Side-chain swaps in a minibinder against a pyridoxamine 5'-phosphate oxidase domain protein

The target was a pyridoxamine 5'-phosphate oxidase N-terminal domain-containing protein from Gammaproteobacteria.

Target sequence: MTDLDPSQFIRRQNYGVLSTHSQTELGYPFGSITPYIISDQGEIVIFISHLAEHTNNIKANPKVSITIFDPADAANPGAGARITCLANAEPAQNEIQLREDYLAQFPEAEITLDLPGFHFYLLKLTRIRLVAGFGRVKWLDTSRLTL

Starting minibinder sequence: SDEDVAEDEAEVKNLVVTEENKQDIRESLEVLHRVFGGLSKLQLFGKLARIFKPGDRLAYLQVLAFAKENGFTVRMLKAQ

Predicted structure:
Amino acid sequence: MTDLDPSQFIRRQNYGVLSTHSQTELGYPFGSITPYIISDQGEIVIFISHLAEHTNNIKANPKVSITIFDPADAANPGAGARITCLANAEPAQNEIQLREDYLAQFPEAEITLDLPGFHFYLLKLTRIRLVAGFGRVKWLDTSRLTL
Amino acid sequence: SDEDVAEDEAEVKNLVVTEENKQDIRESLEVLHRVFGGLSKLQLFGKLARIFKPGDRLAYLQVLAFAKENGFTVRMLKAQ
Repeated sequence: MTDLDPSQFIRRQNYGVLSTHSQTELGYPFGSITPYIISDQGEIVIFISHLAEHTNNIKANPKVSITIFDPADAANPGAGARITCLANAEPAQNEIQLREDYLAQFPEAEITLDLPGFHFYLLKLTRIRLVAGFGRVKWLDTSRLTL
Repeated sequence: SDEDVAEDEAEVKNLVVTEENKQDIRESLEVLHRVFGGLSKLQLFGKLARIFKPGDRLAYLQVLAFAKENGFTVRMLKAQ
């Protein structure tokens, strides 16, 4: 396998490490493990609470990244593929279809989807960095990423 | 464990929950009450805290802090 298909890789995973700009420890990044889905329009979408620290961080500075890797590779991270997506986070405007898609992927979220203060955010990708393992590194323009 | 309770209590002690966030918690408890009929207010706070715990510690601590305003200690909630 000489080529990693970033769209297939991202669609096969369920969680990423979301990096936001900490508002409590200024100048430090804040990392959080965040479930995501891919919308019908091919966007990375997260479902986050108004109470959460990463949500406060996003509201103050929408520039984020999400790092996606196969958890099966965690014991051997140098060999595993990973993708870092740079994005601007923004609230989703139409949540009806996203609720259905999220529930299909995360059936355990049924109650959470009904709680007030949870909202969908789109991660509008600006650039991705693909690391295919053993030093193979490539930056991709999002115009070439079909999710 | 007693160490986990003490850690959460220390972080809750000075945590201020905004009125907006308290209202979100109240409404969340009402949703849980409708779905899981027969739960006490203590049990509802406990369930809500468990929903937030794996996702975000600040959200979890705010649920604990508001529960404390309602007379429920961290130890009471963790026993649920």

All structures and changes in binding were predicted by computer, and none was measured in the laboratory.

1. The first variant carried S28W in binder helix 2, where serine grazed the target's Leu115 and Pro116. Modelled in complex with the target, it seemed a far weaker binder than the starting design, which remained the current lead. No reliable binding arrangement emerged, possibly because the space beside this target loop was too narrow for an indole ring.

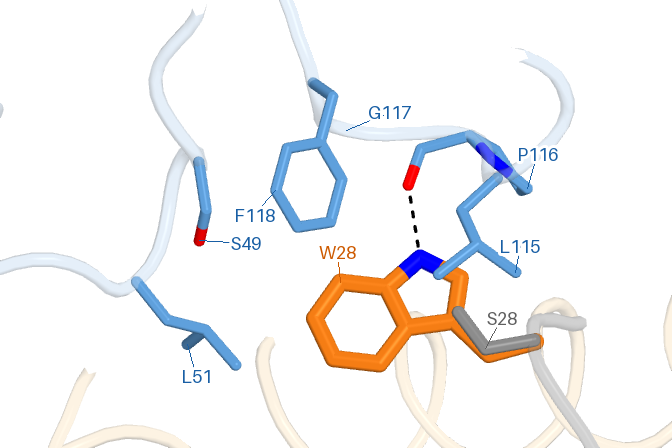
S28W near target Leu115 and Pro116, with the old side chain in gray, the new one in orange and target residues in blue. Only one of the repeated predictions is pictured each time, with dashes for its possible hydrogen bonds; the description keeps to bonds found in a majority of the models.

2. D56Y replaced a binder loop aspartate that lay against target Ala52 and hydrogen-bonded to the backbone of target Glu53. The swap was predicted to be highly unfavorable for binding, and the binder's placement became uncertain. A short carboxylate is well suited to accepting a backbone hydrogen bond, and the much longer tyrosine probably could not reproduce that geometry.

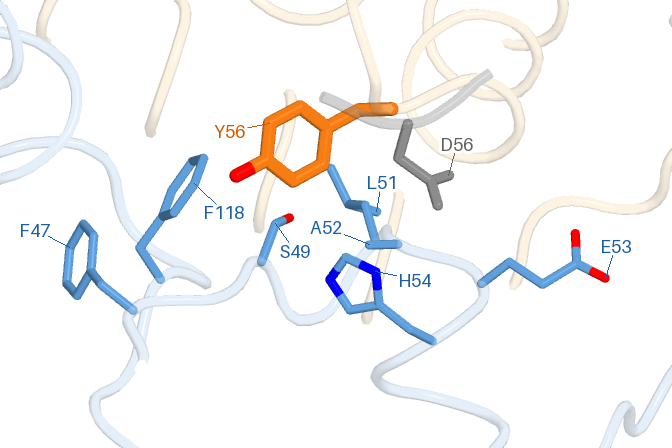
D56Y with target Ala52, Glu53 and His54.

3. S28H/F36L/F52Y altered three binder residues: Ser28 beside target Leu115 and Pro116, Phe36 in a loop against target Ile111, and Phe52 in helix 3 against target Leu51 and Phe118. With these swaps present, the binder's hold was expected to loosen greatly. The model found no dependable fit. Crowding at position 28, reduced coverage at 36 or a buried hydroxyl at 52 could each have contributed.

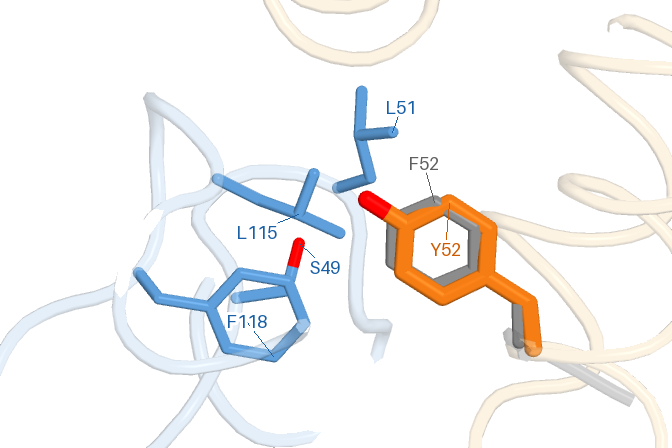
F52Y, laid onto the earlier design's pose, near target Leu51, Leu115 and Phe118.

4. E27N/F36W/D56E changed the binder residues that met target Pro116, Ile111 and the Ala52–Glu53 segment, respectively. The modelling suggested that the combination loosened binding severely relative to the current lead. Its contacts could not be assigned with confidence. Glutamate kept the charge at position 56, and its extra methylene may have misplaced the carboxylate, but the other swaps were also possible causes.

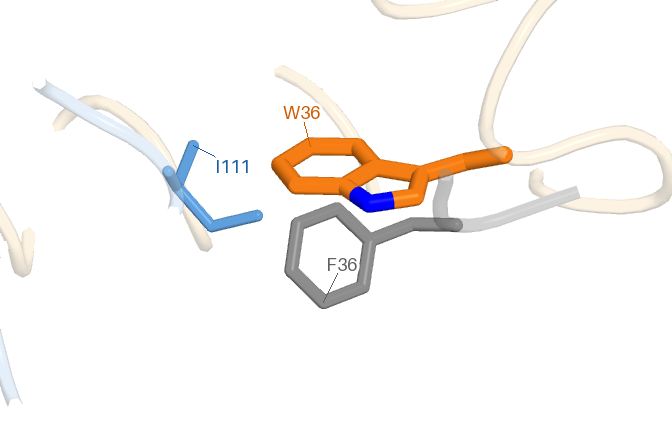
F36W, superimposed on the earlier design's pose, beside target Ile111.

5. L58H exchanged a leucine in binder helix 4 that rested against target Glu53. In this variant, the predicted bond with the target was about as strong as in the current lead, and the swap was not retained. Histidine met the same glutamate, suggesting that this contact did not require a strictly hydrophobic side chain.

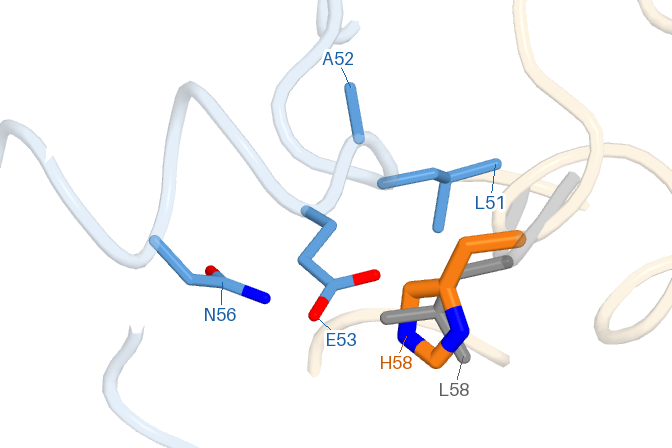
L58H with target Glu53 and Asn56.

6. Q62L, also in helix 4, replaced a glutamine that hydrogen-bonded to the backbone of target Leu51. When modelled, the swap appeared to impair binding, and the complex was poorly defined. Leucine is similar in size to glutamine but has no polar side-chain group, so the missing hydrogen bond was the likely cost.

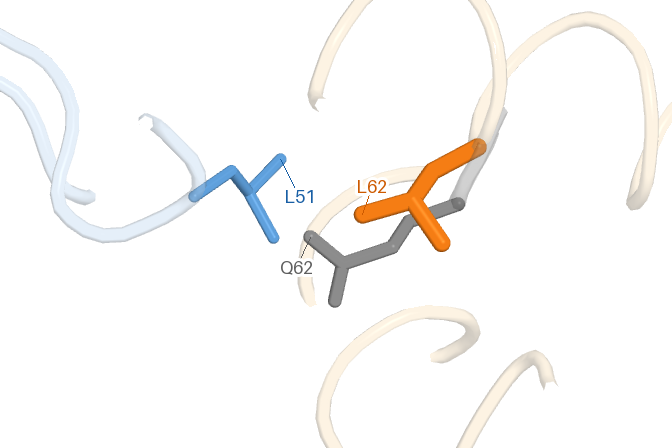
Q62L beside target Leu51.

7. N21D turned an asparagine in binder helix 2, in contact with target Leu51, into its acidic counterpart. The modelled variant seemed a much weaker binder and had no settled position on the target. Since the shape hardly changed, the penalty probably came from placing a charge beside a hydrophobic residue or from losing the amide's hydrogen-bond donor.

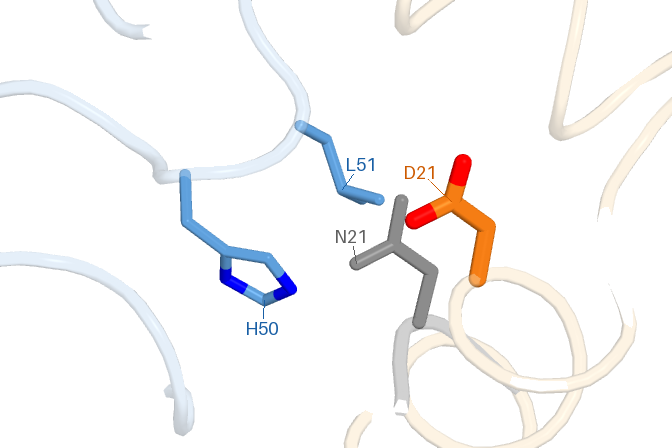
N21D with target His50 and Leu51.

8. D56L put leucine in place of the loop aspartate that engaged target Ala52 and the Glu53 backbone. It was computed to be strongly unfavorable for binding, and no trustworthy arrangement was obtained. Leucine branches much as aspartate does, so the result suggested that this site needed the polar group as well as a suitable shape.

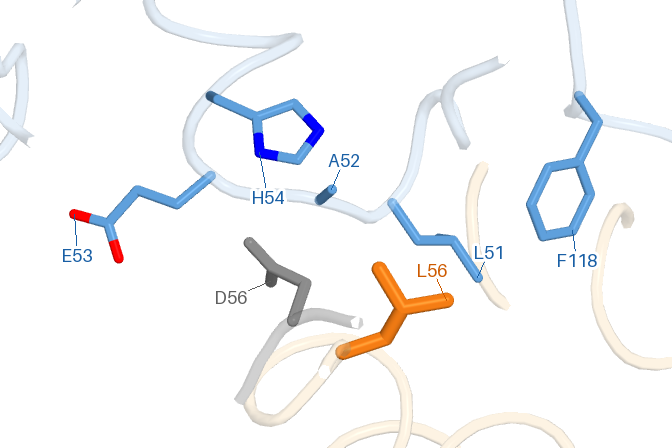
D56L near target Leu51, Ala52 and Glu53.

9. F52G removed the ring in binder helix 3 that lay against target Leu51 and Phe118. With glycine there, the binder's hold was predicted to loosen sharply. The model could no longer seat the binder reliably. The swap probably left a gap in the hydrophobic contact, and glycine's flexibility may also have destabilized the helix.

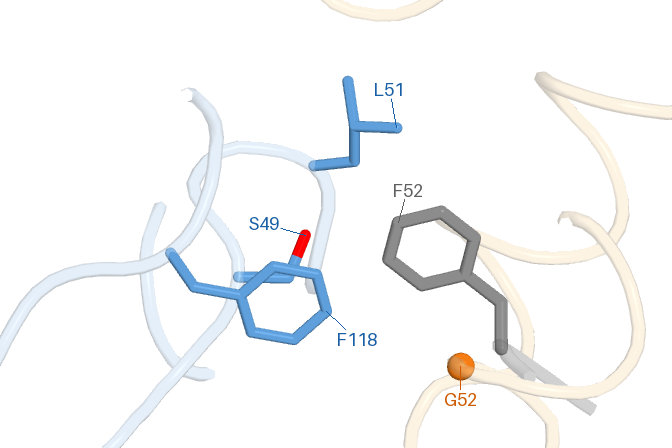
F52G with target Ser49, Leu51 and Phe118.

10. S28L introduced an aliphatic side chain where the binder's serine lightly touched target Leu115 and Pro116. The calculation suggested much looser binding than in the current lead, with no well-defined complex. Leucine would ordinarily suit such nonpolar neighbors, so this result, together with that for tryptophan, pointed to a limit on size.

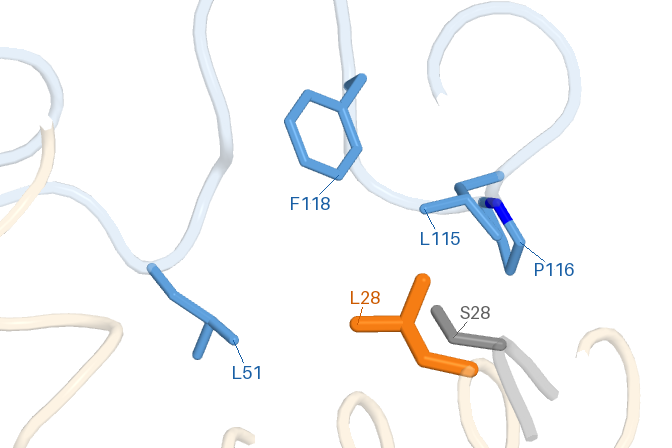
S28L near target Leu115, Pro116 and Phe118.

11. E20D/L48Y/F52D changed binder Glu20, which lay against target His50; binder Leu48, which brushed target Leu115; and binder Phe52, which met target Leu51 and Phe118. The computed association was far weaker than in the current lead, and its geometry was uncertain. A carboxylate facing the hydrophobic patch was a plausible cause, although it was not tested alone.

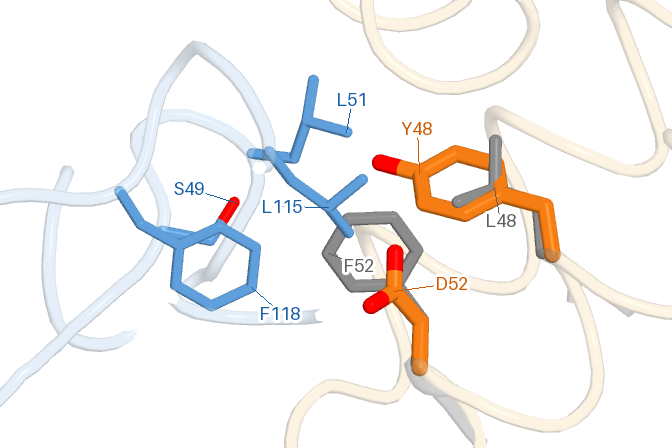
F52D and L48Y, laid onto the earlier design's pose, near target Leu51, Leu115 and Phe118.

12. E27F replaced a glutamate in binder helix 2 that leaned on target Pro116. In the model, the swap appeared to impair binding, and it left the binder's orientation in doubt. Aromatic rings often stack well against proline, and the available contacts did not explain the loss.

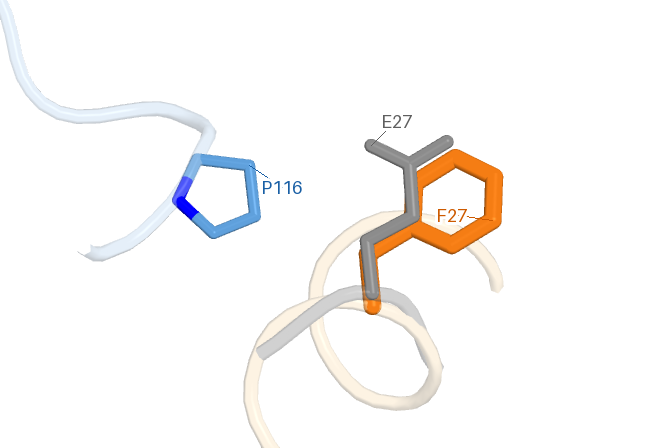
E27F beside target Pro116.

13. G55I added a branched side chain at the end of binder helix 3, where glycine had made no consistent contact with the target. Modelled in the complex, this variant seemed a far stronger binder, and it became the current lead. The new isoleucine packed against Phe118 on a target strand. It probably filled vacant space and extended the hydrophobic contact already made by binder Phe52.

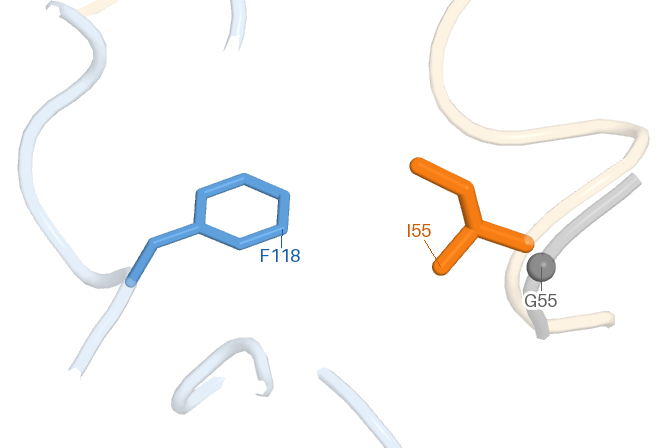
G55I beside target Phe118.

14. E20F/I55L/L58D, made on the lead carrying G55I, changed the binder residues touching target His50, Phe118 and Glu53, respectively. The set was predicted to be very unfavorable for binding. Binder Phe20 and Leu55 kept the same partners, while binder Asp58 brought a negative charge close to target Glu53. Repulsion was a likely contributor, consistent with the earlier tolerance of histidine, though poorer fits at the other two positions could not be excluded.

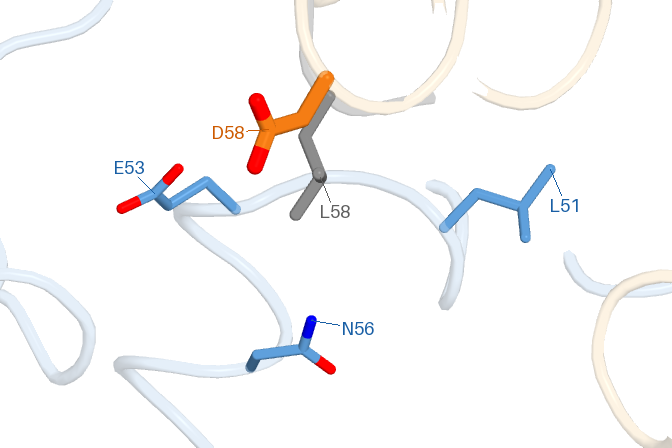
L58D with target Leu51, Glu53 and Asn56.

15. L32F/F36Y/A59S altered binder Leu32, which skimmed target Ile111 and Leu115; binder Phe36, against target Ile111; and Ala59 in binder helix 4, against target Leu51. With all three present, the hold on the target was expected to loosen greatly. No credible placement emerged. Added bulk and new hydroxyls may have suited these nonpolar surfaces poorly, but this variant could not separate their effects.

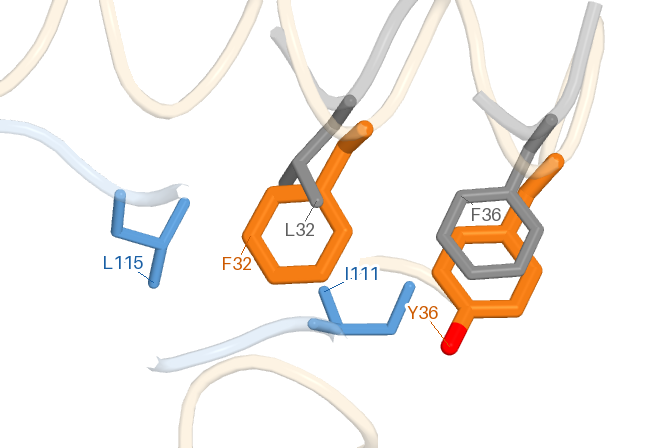
L32F and F36Y with target Ile111 and Leu115.

16. I51M/F52H/A59W involved binder helices 3 and 4. In the current lead, Ile51 grazed target Ile111, Thr112 and Leu115, Phe52 contacted target Ser49, Leu51 and Phe118, and Ala59 met target Leu51. The modelling suggested that the swaps loosened binding drastically, and the new contacts were unresolved. A more polar ring at position 52 and crowding at 59 were both reasonable explanations.

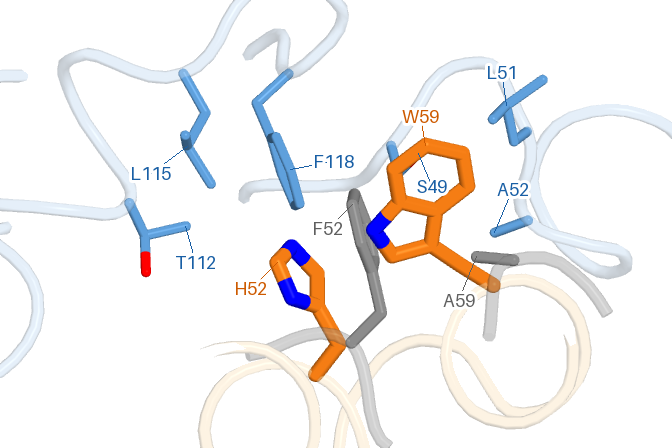
F52H and A59W near target Leu51, Ala52 and Phe118.

17. A59S, on its own, added a hydroxyl to the binder alanine that sat against target Leu51. In this variant, the predicted bond with the target was far weaker than in the current lead. Serine still touched the same leucine, so the penalty may have come from burying a polar group without a partner. This swap alone could have accounted for much of the loss in variant 15.

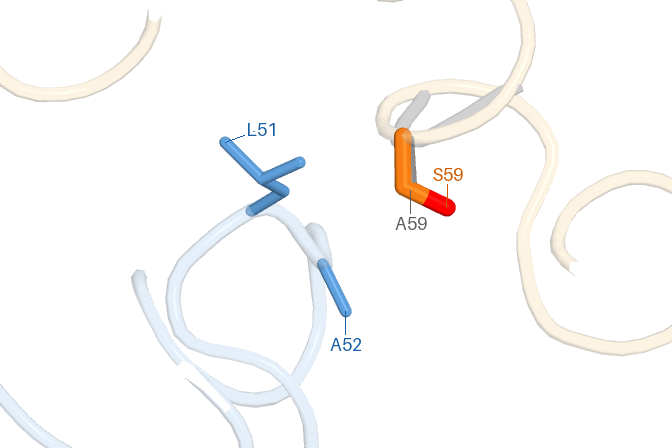
A59S with target Leu51 and Ala52.

18. D24I/V35R/F52L changed two residues in binder helix 2 and one in helix 3. Asp24 had hydrogen-bonded to target His50, Val35 had touched target Ile111, and Phe52 had met target Ser49, Leu51 and Phe118. When modelled, the combination appeared to enhance binding, and it became the current lead. Binder Ile24 packed against target His50 and Leu51, while binder Glu20 gained a hydrogen bond to that histidine. Binder Arg35 formed salt bridges with Glu110 and Asp114 on a target helix, and binder Leu52 retained the contact with target Phe118. Charge pairing and redistributed hydrophobic packing probably helped, although no single swap could be credited.

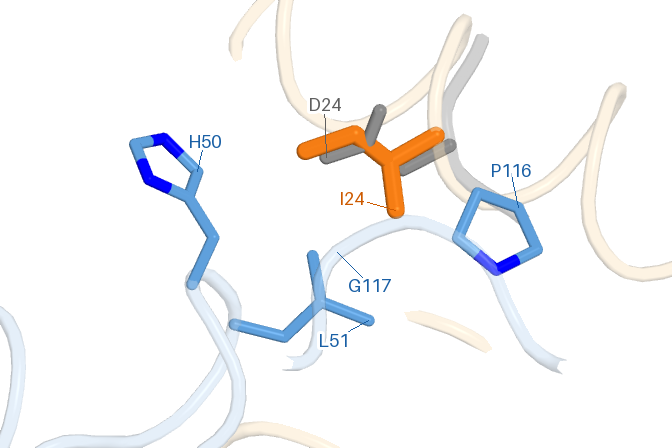
D24I near target His50, Leu51 and Pro116.

19. E27I/R35Y/D56Y was made on this new lead, in which Glu27 met target Pro116, Arg35 paired with target Glu110 and Asp114, and Asp56 engaged target Ala52 and the Glu53 backbone. The modelled variant seemed a much weaker binder. Binder Ile27 still met target Pro116, while binder Tyr35 touched target Ile111 and hydrogen-bonded to target Asp114. Binder Tyr56 reached the backbone of target Phe47 with a hydrogen bond and lay against target Phe118. Elsewhere, binder Ile24 gained contact with target Pro116, but binder Leu32 and Ile55 lost their packing against target Leu115 and Phe118, respectively. The new interactions apparently did not repay the loss of the salt bridges, the original backbone bond and this packing.

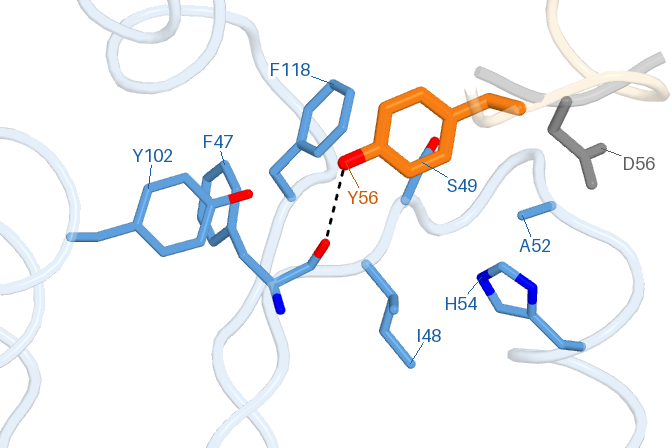
D56Y with target Phe47, Ala52 and Phe118.

The best design was variant 18, which carried D24I/V35R/F52L/G55I. It had a confidently modelled interface and was predicted to bind far better than the starting design.

Final sequence: SDEDVAEDEAEVKNLVVTEENKQIIRESLEVLHRRFGGLSKLQLFGKLARILKPIDRLAYLQVLAFAKENGFTVRMLKAQ

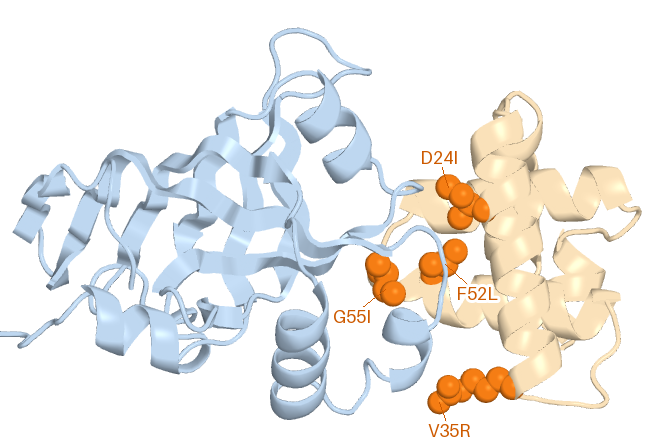
The whole final complex, with the target in pale blue, the binder in pale orange and side chains that differ from the start as orange spheres.

Overall, the predictions favored a binder that covered target Leu51, Ile111, Leu115 and Phe118 with closely fitted nonpolar side chains. The clearest gain came from isoleucine at binder position 55, against target Phe118. Binder position 52 suited a substantial hydrophobic residue, either phenylalanine or, alongside the other final swaps, leucine, and position 59 favored alanine over serine. Binder Ile24, Val31, Leu32 and Phe36 completed this surface, although their individual contributions were not isolated.

Around that surface, the predictions favored well-placed polar groups: binder Asp56 and Gln62 for the target backbone at Glu53 and Leu51, and a neutral amide at binder Asn21, which joined Glu20 in hydrogen-bonding to target His50 in the final model. Arginine at binder position 35 complemented the target's acidic Glu110 and Asp114 as part of a favorable combination. The binder changes to avoid were bulk at position 28, an acid at 21, phenylalanine at 27, removal of the side chain at 52, a hydroxyl at 59, loss of the backbone bonds at 56 and 62, and probably a negative charge at 58, next to target Glu53.